# Reading a minibinder's interface with a SoFic-like protein

We begin with an 82-residue minibinder whose three helices lie against a largely helical surface of its target, an adenylyltransferase SoFic-like C-terminal domain-containing protein from Betaproteobacteria.

Here is the target sequence, possibly a single domain: MLYMLAAVEYTATESIATIRAIKALLLDMKHRIRTRYHFYSQDLINNLFSHPYTKIEFVQKDLKVSRLTATKYLDALAEGGFLHKQKIGRSSYYVNRSLCNILNRES

And here is the starting design: DDIEDLIQALLQALAPAVLAGNPSALKGIKLAFAKFLIKIDDDIDDDDDDDDDDDEIDRRMDEAIERFSTGAKRFLAELAAA

Here is the predicted structure of the unmutated complex.
């Protein structure tokens, strides 16, 4: 009982700290992308934080742009250091490494 | 409202996830809260990059985090009483 209650309390406290870190990252990335890229939109920010990674198909769907346009946006963000482009098999993934680091920090 | 429902769901998932030792469930809970923060941002921001909205977004996100923290303290108190 006491050990389980302490474990739940620790996990709740860690979760709150994680959520605060995600808020800080969201607002920081939003402001930096908005300042740097003409293609900034709220839909783009929503897409980048919906999962720890994104793909050309996700951006096409969420922003309602062509595949060529989605590729240009994601490659620009990768060149700017906001995303890390990684090929797994024949697919390209654009990883939000800062978000991944926050989600995995407890471990 | 939507935030109370999310807070309740996260709290109800915490104890089983800890008992099961399931890190994937805990990561999922944190990401679900991140998506809620995104919704707060989306509901306020109108694409004009108006800096006045940024202060309201910050306040609303802080309020959501504090409601979760308060709910977690209440939840832990109920567990201790059981």
């Amino acid at each position: 009982m006491l050990y389980m209650l302490a474990a739940v309390e620790y996990t709740a406290t860690e979760s709150i700290a994680t959520i605060r870190a995600i808020k800080a990252l969201l607002l920081d990335m939003k402001h930096r992308i908005r300042t740097r890229y003409h293609f900034y939109s709220q839909d783009l920010i929503n897409n980048l934080f919906s999962h720890p990674y994104t793909k050309i198909e996700f951006v096409q769907k969420d922003l309602k742009v062509s595949r060529l346009t989605a590729t240009k946006y994601l490659d620009a963000l990768a060149e700017g250091g906001f995303l890390h482009k990684q090929k797994i098999g024949r697919s390209s993934y654009y990883v939000n490494r800062s978000l991944c680091n926050i989600l995995n920090r407890e471990s | 409202d939507d935030i109370e429902d999310l807070i309740q769901a996260l709290l109800q998932a915490l104890a089983p996830a800890v008992l099961a030792g399931n890190p994937s469930a805990l990561k999922g809970i944190k990401l679900a809260f991140a998506k809620f923060l995104i919704k707060i941002d989306d509901d306020i921001d109108d694409d004009d990059d108006d800096d006045d909205d940024d202060d309201e977004i910050d306040r609303r996100m802080d309020e959501a985090i504090e409601r979760f923290s308060t709910g977690a303290k209440r939840f832990l108190a109920e567990l201790a009483a059981a």

The binder's first helix covers target M4, V8 and A12. Its second lays hydrophobic side chains along target I19, I22 and F49, while its third runs from target L27 back to L5. Around these contacts, binder acids form salt bridges with target R20, K23, K30 and R34.

Every structure and change in binding here is predicted, not measured. We compare each variant with the best design so far, which we call the reference.

## 1. L31I+A34G+I65W

Our first variant, L31I+A34G+I65W, ranks far lower than the starting design. Originally, binder L31 grazes the target, A34 rests on target I22, and I65 sits among target I19, R20 and K23. The variant cannot be placed reliably. Glycine may loosen the second helix and tryptophan may crowd the interface, but we cannot separate these effects.

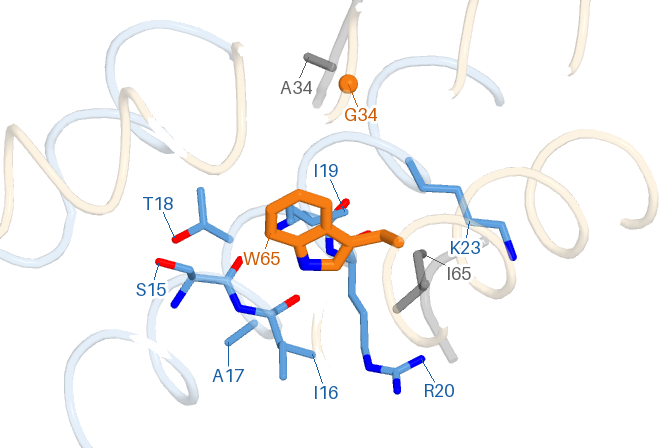
I65W and A34G are overlaid on the earlier pose near target I19, R20 and K23, with old side chains gray, new ones orange and target residues blue. Throughout, dashed lines are the polar contacts of just the one model drawn; the text counts only contacts that most of the models share.

## 2. I38T+D41Q

I38T+D41Q, in the second helix, is predicted to be severely damaging. In the reference, binder I38 lies against target N46 and F49, while D41 pairs with target K30 and hydrogen-bonds to target Q42. No dependable arrangement remains, plausibly because hydrophobic surface and a complementary charge are removed together.

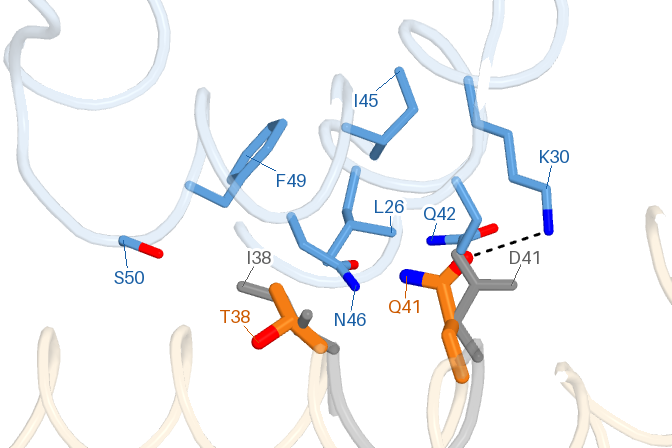
D41Q and I38T appear with target K30, Q42, N46 and F49.

## 3. K27N+F33V

With K27N+F33V, the design ranks much lower. On the binder's second helix, K27 had brushed target L103 and N104, and F33 had covered target I19. Valine may be too short to replace that ring, although the new complex is too uncertain to tell us.

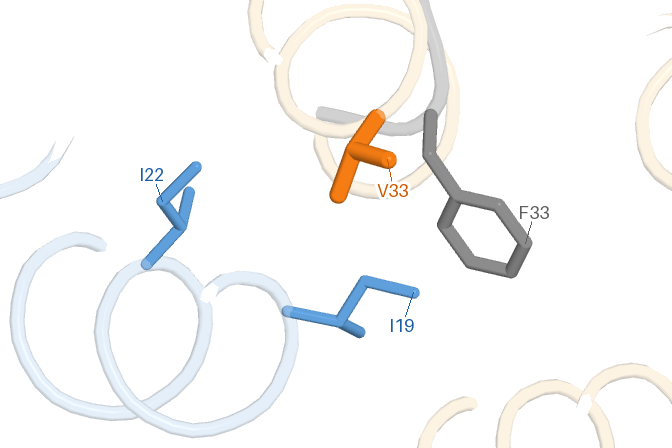
F33V is shown beside target I19 and I22.

## 4. K27L+L31K

Now we swap two side chains, K27L+L31K, and the variant ranks lower. Both binder positions start with only glancing contacts around target L103. Afterwards the binder's placement is uncertain, and those faint contacts do little to explain why.

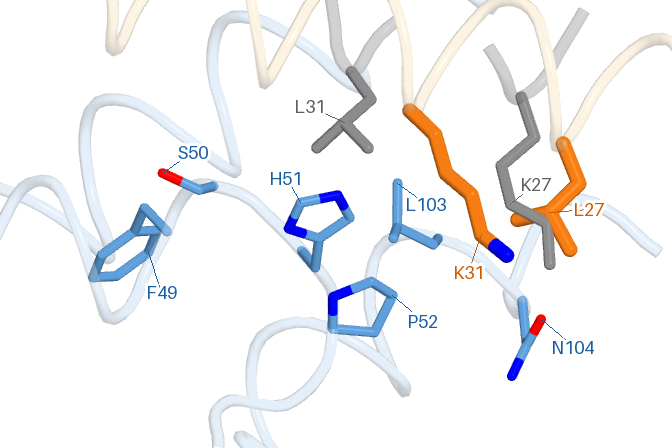
L31K and K27L are drawn with target S50, H51, P52, L103 and N104.

## 5. P23R+D58E+A82Q

P23R+D58E+A82Q is predicted to be advantageous, and becomes our reference. In the third helix, binder E58 keeps the salt bridge to target K23 and, being one methylene longer, also reaches target L27. Binder R23 skims target E106 and S107, where proline made no lasting contact, and the terminal position 82 stays free. Binder A15 also gains contact with target V8. Glutamate's reach is an appealing explanation, but the gain belongs to the set.

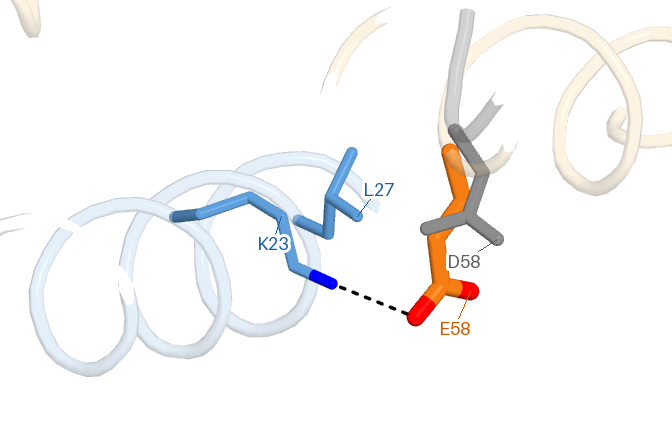
D58E is shown with target K23 and L27.

## 6. V18I+K27L+L31M

Next comes V18I+K27L+L31M, which ranks lower. Binder position 27 stays against target L103, but leucine cannot make the hydrogen bond that lysine now donates to target N104. Binder position 18 trades target A7 for A12, and its first-helix neighbours L14, A15 and L19 lose their contacts. These losses seem to outweigh the additions, which include binder M31 reaching target H51.

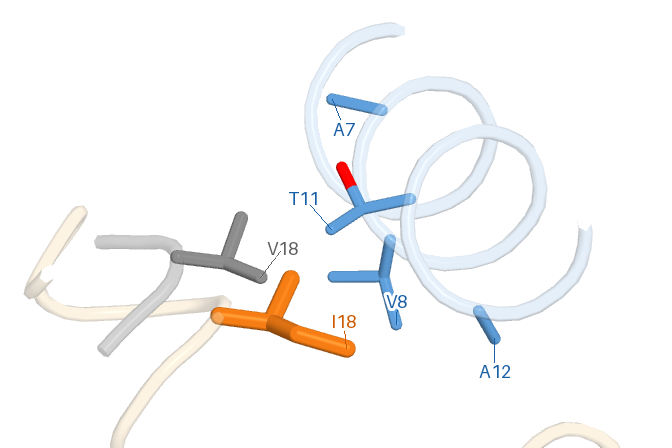
V18I appears among target A7, V8, T11 and A12.

## 7. L31R+I57L+I65F

For L31R+I57L+I65F, the prediction is strongly damaging. In the reference, binder L31 meets target L103, I57 lightly brushes target L27 and K30, and I65 nestles against target I19, R20 and K23. Again an aromatic residue at 65 accompanies an unresolved complex. That suggests limited room, without isolating the cause.

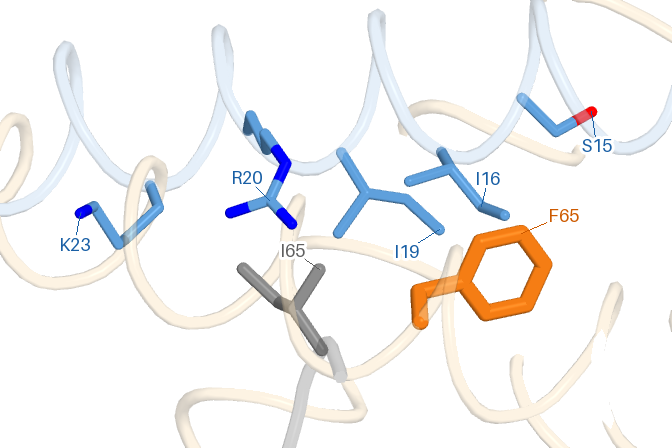
I65F is overlaid on the earlier pose beside target I16, I19, R20 and K23.

## 8. F33I+L37F+E58T

F33I+L37F+E58T ranks far below the reference. Beforehand, binder F33 contacts target I19, while L37 and E58 both engage target K23. We get no trustworthy new contacts. Threonine cannot keep the salt bridge, and moving the aromatic ring one helical turn may spoil the hydrophobic fit.

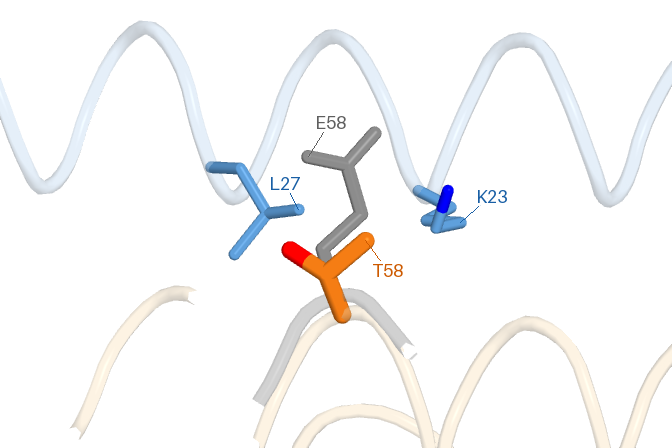
E58T is drawn next to target K23 and L27.

## 9. K35Y+D50Y

Two tyrosines, K35Y+D50Y, are predicted to be highly damaging. Yet binder K35, in the second helix, only grazes target S50, and binder D50, in a loop, has no persistent partner. The variant finds no convincing placement, a result the old contacts leave unexplained.

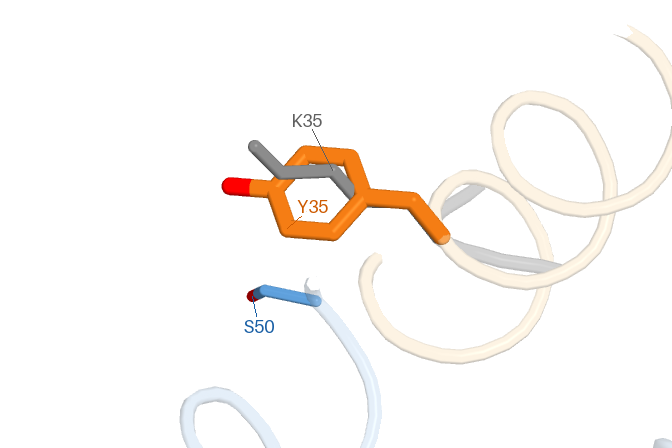
K35Y is shown with target S50.

## 10. D42N+S69A

D42N+S69A ranks higher, and we carry both substitutions forward. In the reference, binder D42 simply leans on target Q42. Asparagine keeps that contact and adds hydrogen bonds to target Q42 and N46. Its amide can donate as well as accept, which probably suits these amide partners. Binder position 69 touches target I16 lightly either way, and binder K35 settles against target S50. The contacts point toward N42, though neither substitution is tested alone.

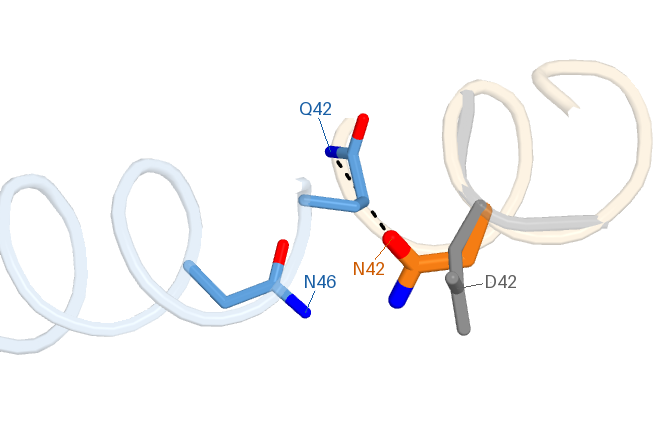
D42N appears with target Q42 and N46.

## 11. D41E+D48Y+L79Y

The variant D41E+D48Y+L79Y ranks much lower. Binder E41 retains the salt bridge to target K30 and the hydrogen bond to target Q42, and Y79 still meets target L5. Binder loop position 48 loses a faint contact with target R34. Notice, though, that binder N42 loses its hydrogen bond to target Q42. The longer E41 may disturb its neighbour, but this hardly explains so large a drop.

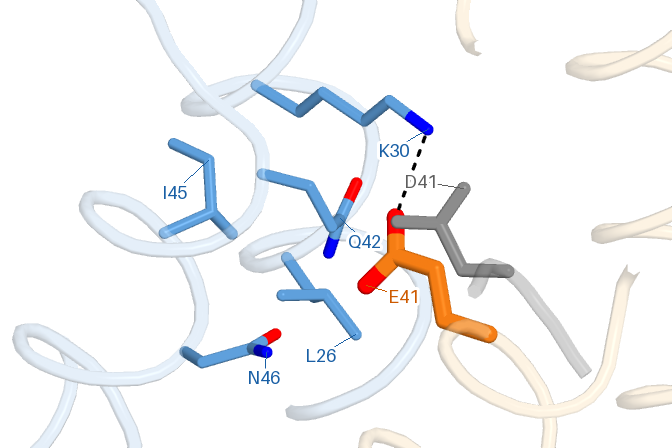
D41E is drawn with target K30, Q42 and N46.

## 12. L31P+I57R

L31P+I57R is predicted to be tolerated, ranking about level, so the reference stays. Proline loosens the contact with target L103, and arginine brings a positive charge near target K30. Both look unfavourable, but the binder shifts. Its first helix gives up contacts with target M4, A7 and A12, while new ones form with target Y10, T11 and E14, perhaps in compensation.

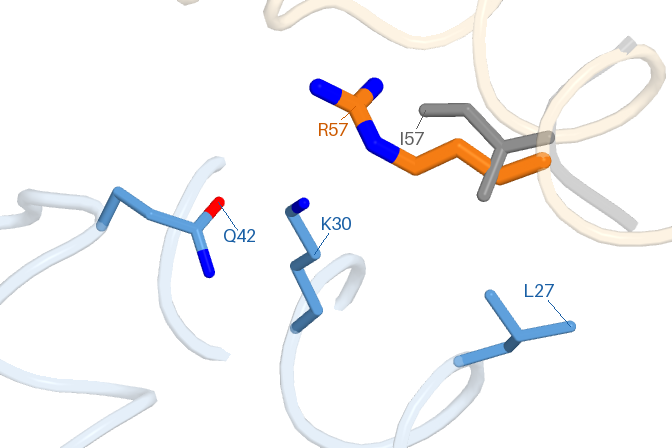
I57R is shown near target L27, K30 and Q42.

## 13. L37F+D62I

With L37F+D62I, we see a far lower rank. Both binder positions had engaged target K23, L37 through packing and D62 through a salt bridge. Isoleucine removes that charge pairing, and phenylalanine may be too bulky, as variant 8 also suggests. Without a reliable structure, either remains possible.

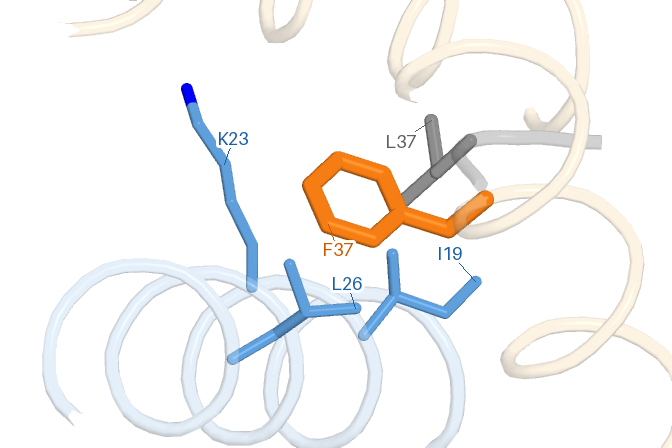
L37F appears beside target I19, K23 and L26.

## 14. A34V+I38L

A34V+I38L is predicted to be advantageous and becomes the reference. Binder V34 sits on target I22, as alanine did. Binder L38 keeps isoleucine's contacts with target L26 and N46 but leaves F49, and binder K35 comes off target S50. So the rank rises without new partners. Valine's extra bulk and leucine's different branching may simply fit the second helix more snugly.

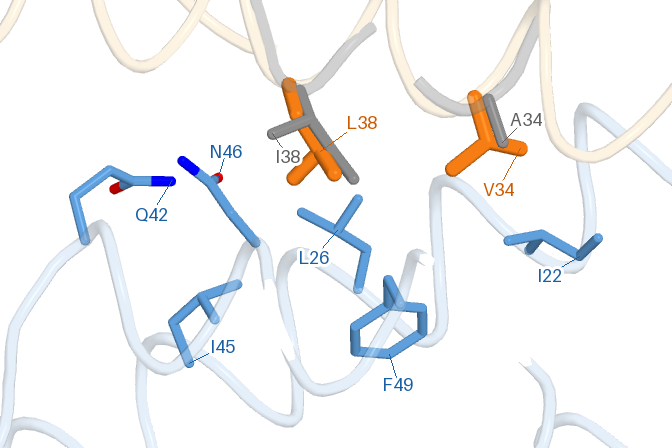
I38L and A34V are drawn with target I22, L26, N46 and F49.

## 15. K30R+E58Q

K30R+E58Q ranks lower. Binder R30 gains a hydrogen bond to target S15, but loses lysine's salt bridge to target E14 and its contact with target L103. Binder Q58 still touches target L27 but, being neutral, forms no salt bridge with target K23. The lost charge pairs are a likely cost, despite a new contact between binder D54 and target H31.

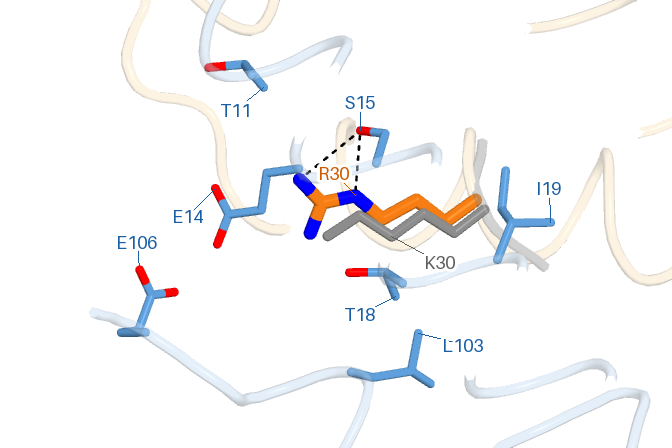
K30R is shown among target E14, S15, T18 and L103.

## 16. D45H+M61K

D45H+M61K is predicted to be very damaging. In the reference, binder D45 pairs with target K30, and M61 lies across target K23 and L27. The variant's position is unresolved, but removing an acid and adding a lysine plausibly works against this positively charged stretch of the target.

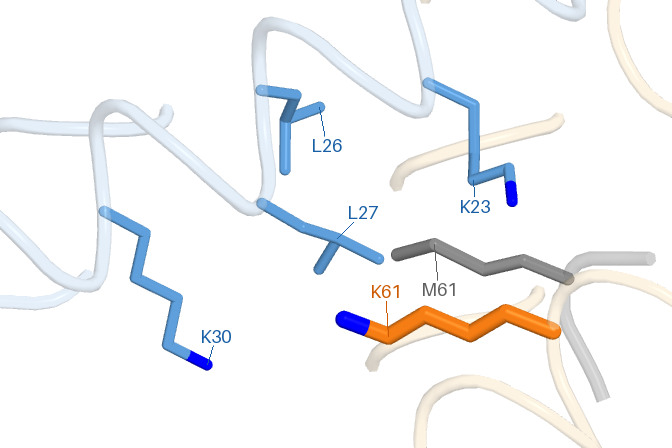
M61K is overlaid on the earlier pose with target K23, L26, L27 and K30.

## What this target wants from a binder

The best design overall is variant 14, which carries P23R+A34V+I38L+D42N+D58E+S69A+A82Q. It ranks far higher than the start, and its interface is predicted with confidence.

Its sequence is: DDIEDLIQALLQALAPAVLAGNRSALKGIKLAFVKFLLKIDNDIDDDDDDDDDDDEIERRMDEAIERFATGAKRFLAELAAQ

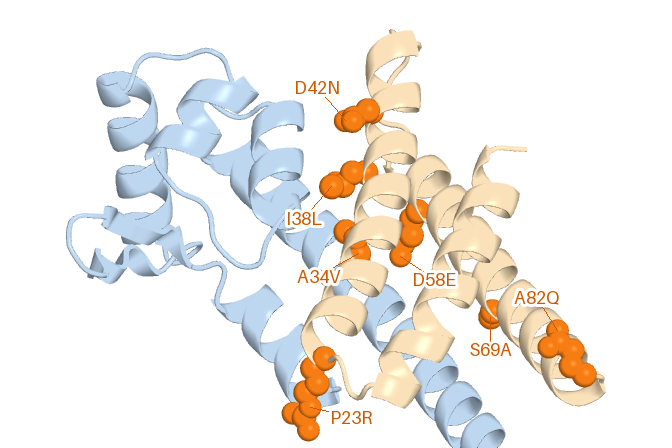
The whole final complex shows the target in pale blue and the binder in pale orange, with side chains that differ from the start as orange spheres.

So what do the predictions favor? Substitutions always came in groups, so our lessons about single positions are inferences. First, they favor a closely fitted hydrophobic centre: binder F33, V34, L37, L38, M61, I65 and F68 along the target helix from I16 to L27. That means an aromatic ring at binder 33 but aliphatic side chains at 34, 37, 38 and 65. Binder L14, V18, L19, L76 and L79 extend this surface toward the target's N-terminus.

Second, they favor complementary charges. Binder acids at 41 and 45 face target K30, those at 58 and 62 face target K23, and those at 54 and 66 face target R34 and R20, respectively. Binder K30 pairs with target E14. Hydrogen bonds complete the picture, from binder N42 to target Q42 and N46, and from binder K27 to target N104.

Finally, the predictions disfavor variants with aromatics at binder 37 or 65, smaller residues at 33, or lost salt bridges. Even keeping the charge, as in D41E or K30R, is no guarantee, so match each side chain's length and shape as well as its chemistry.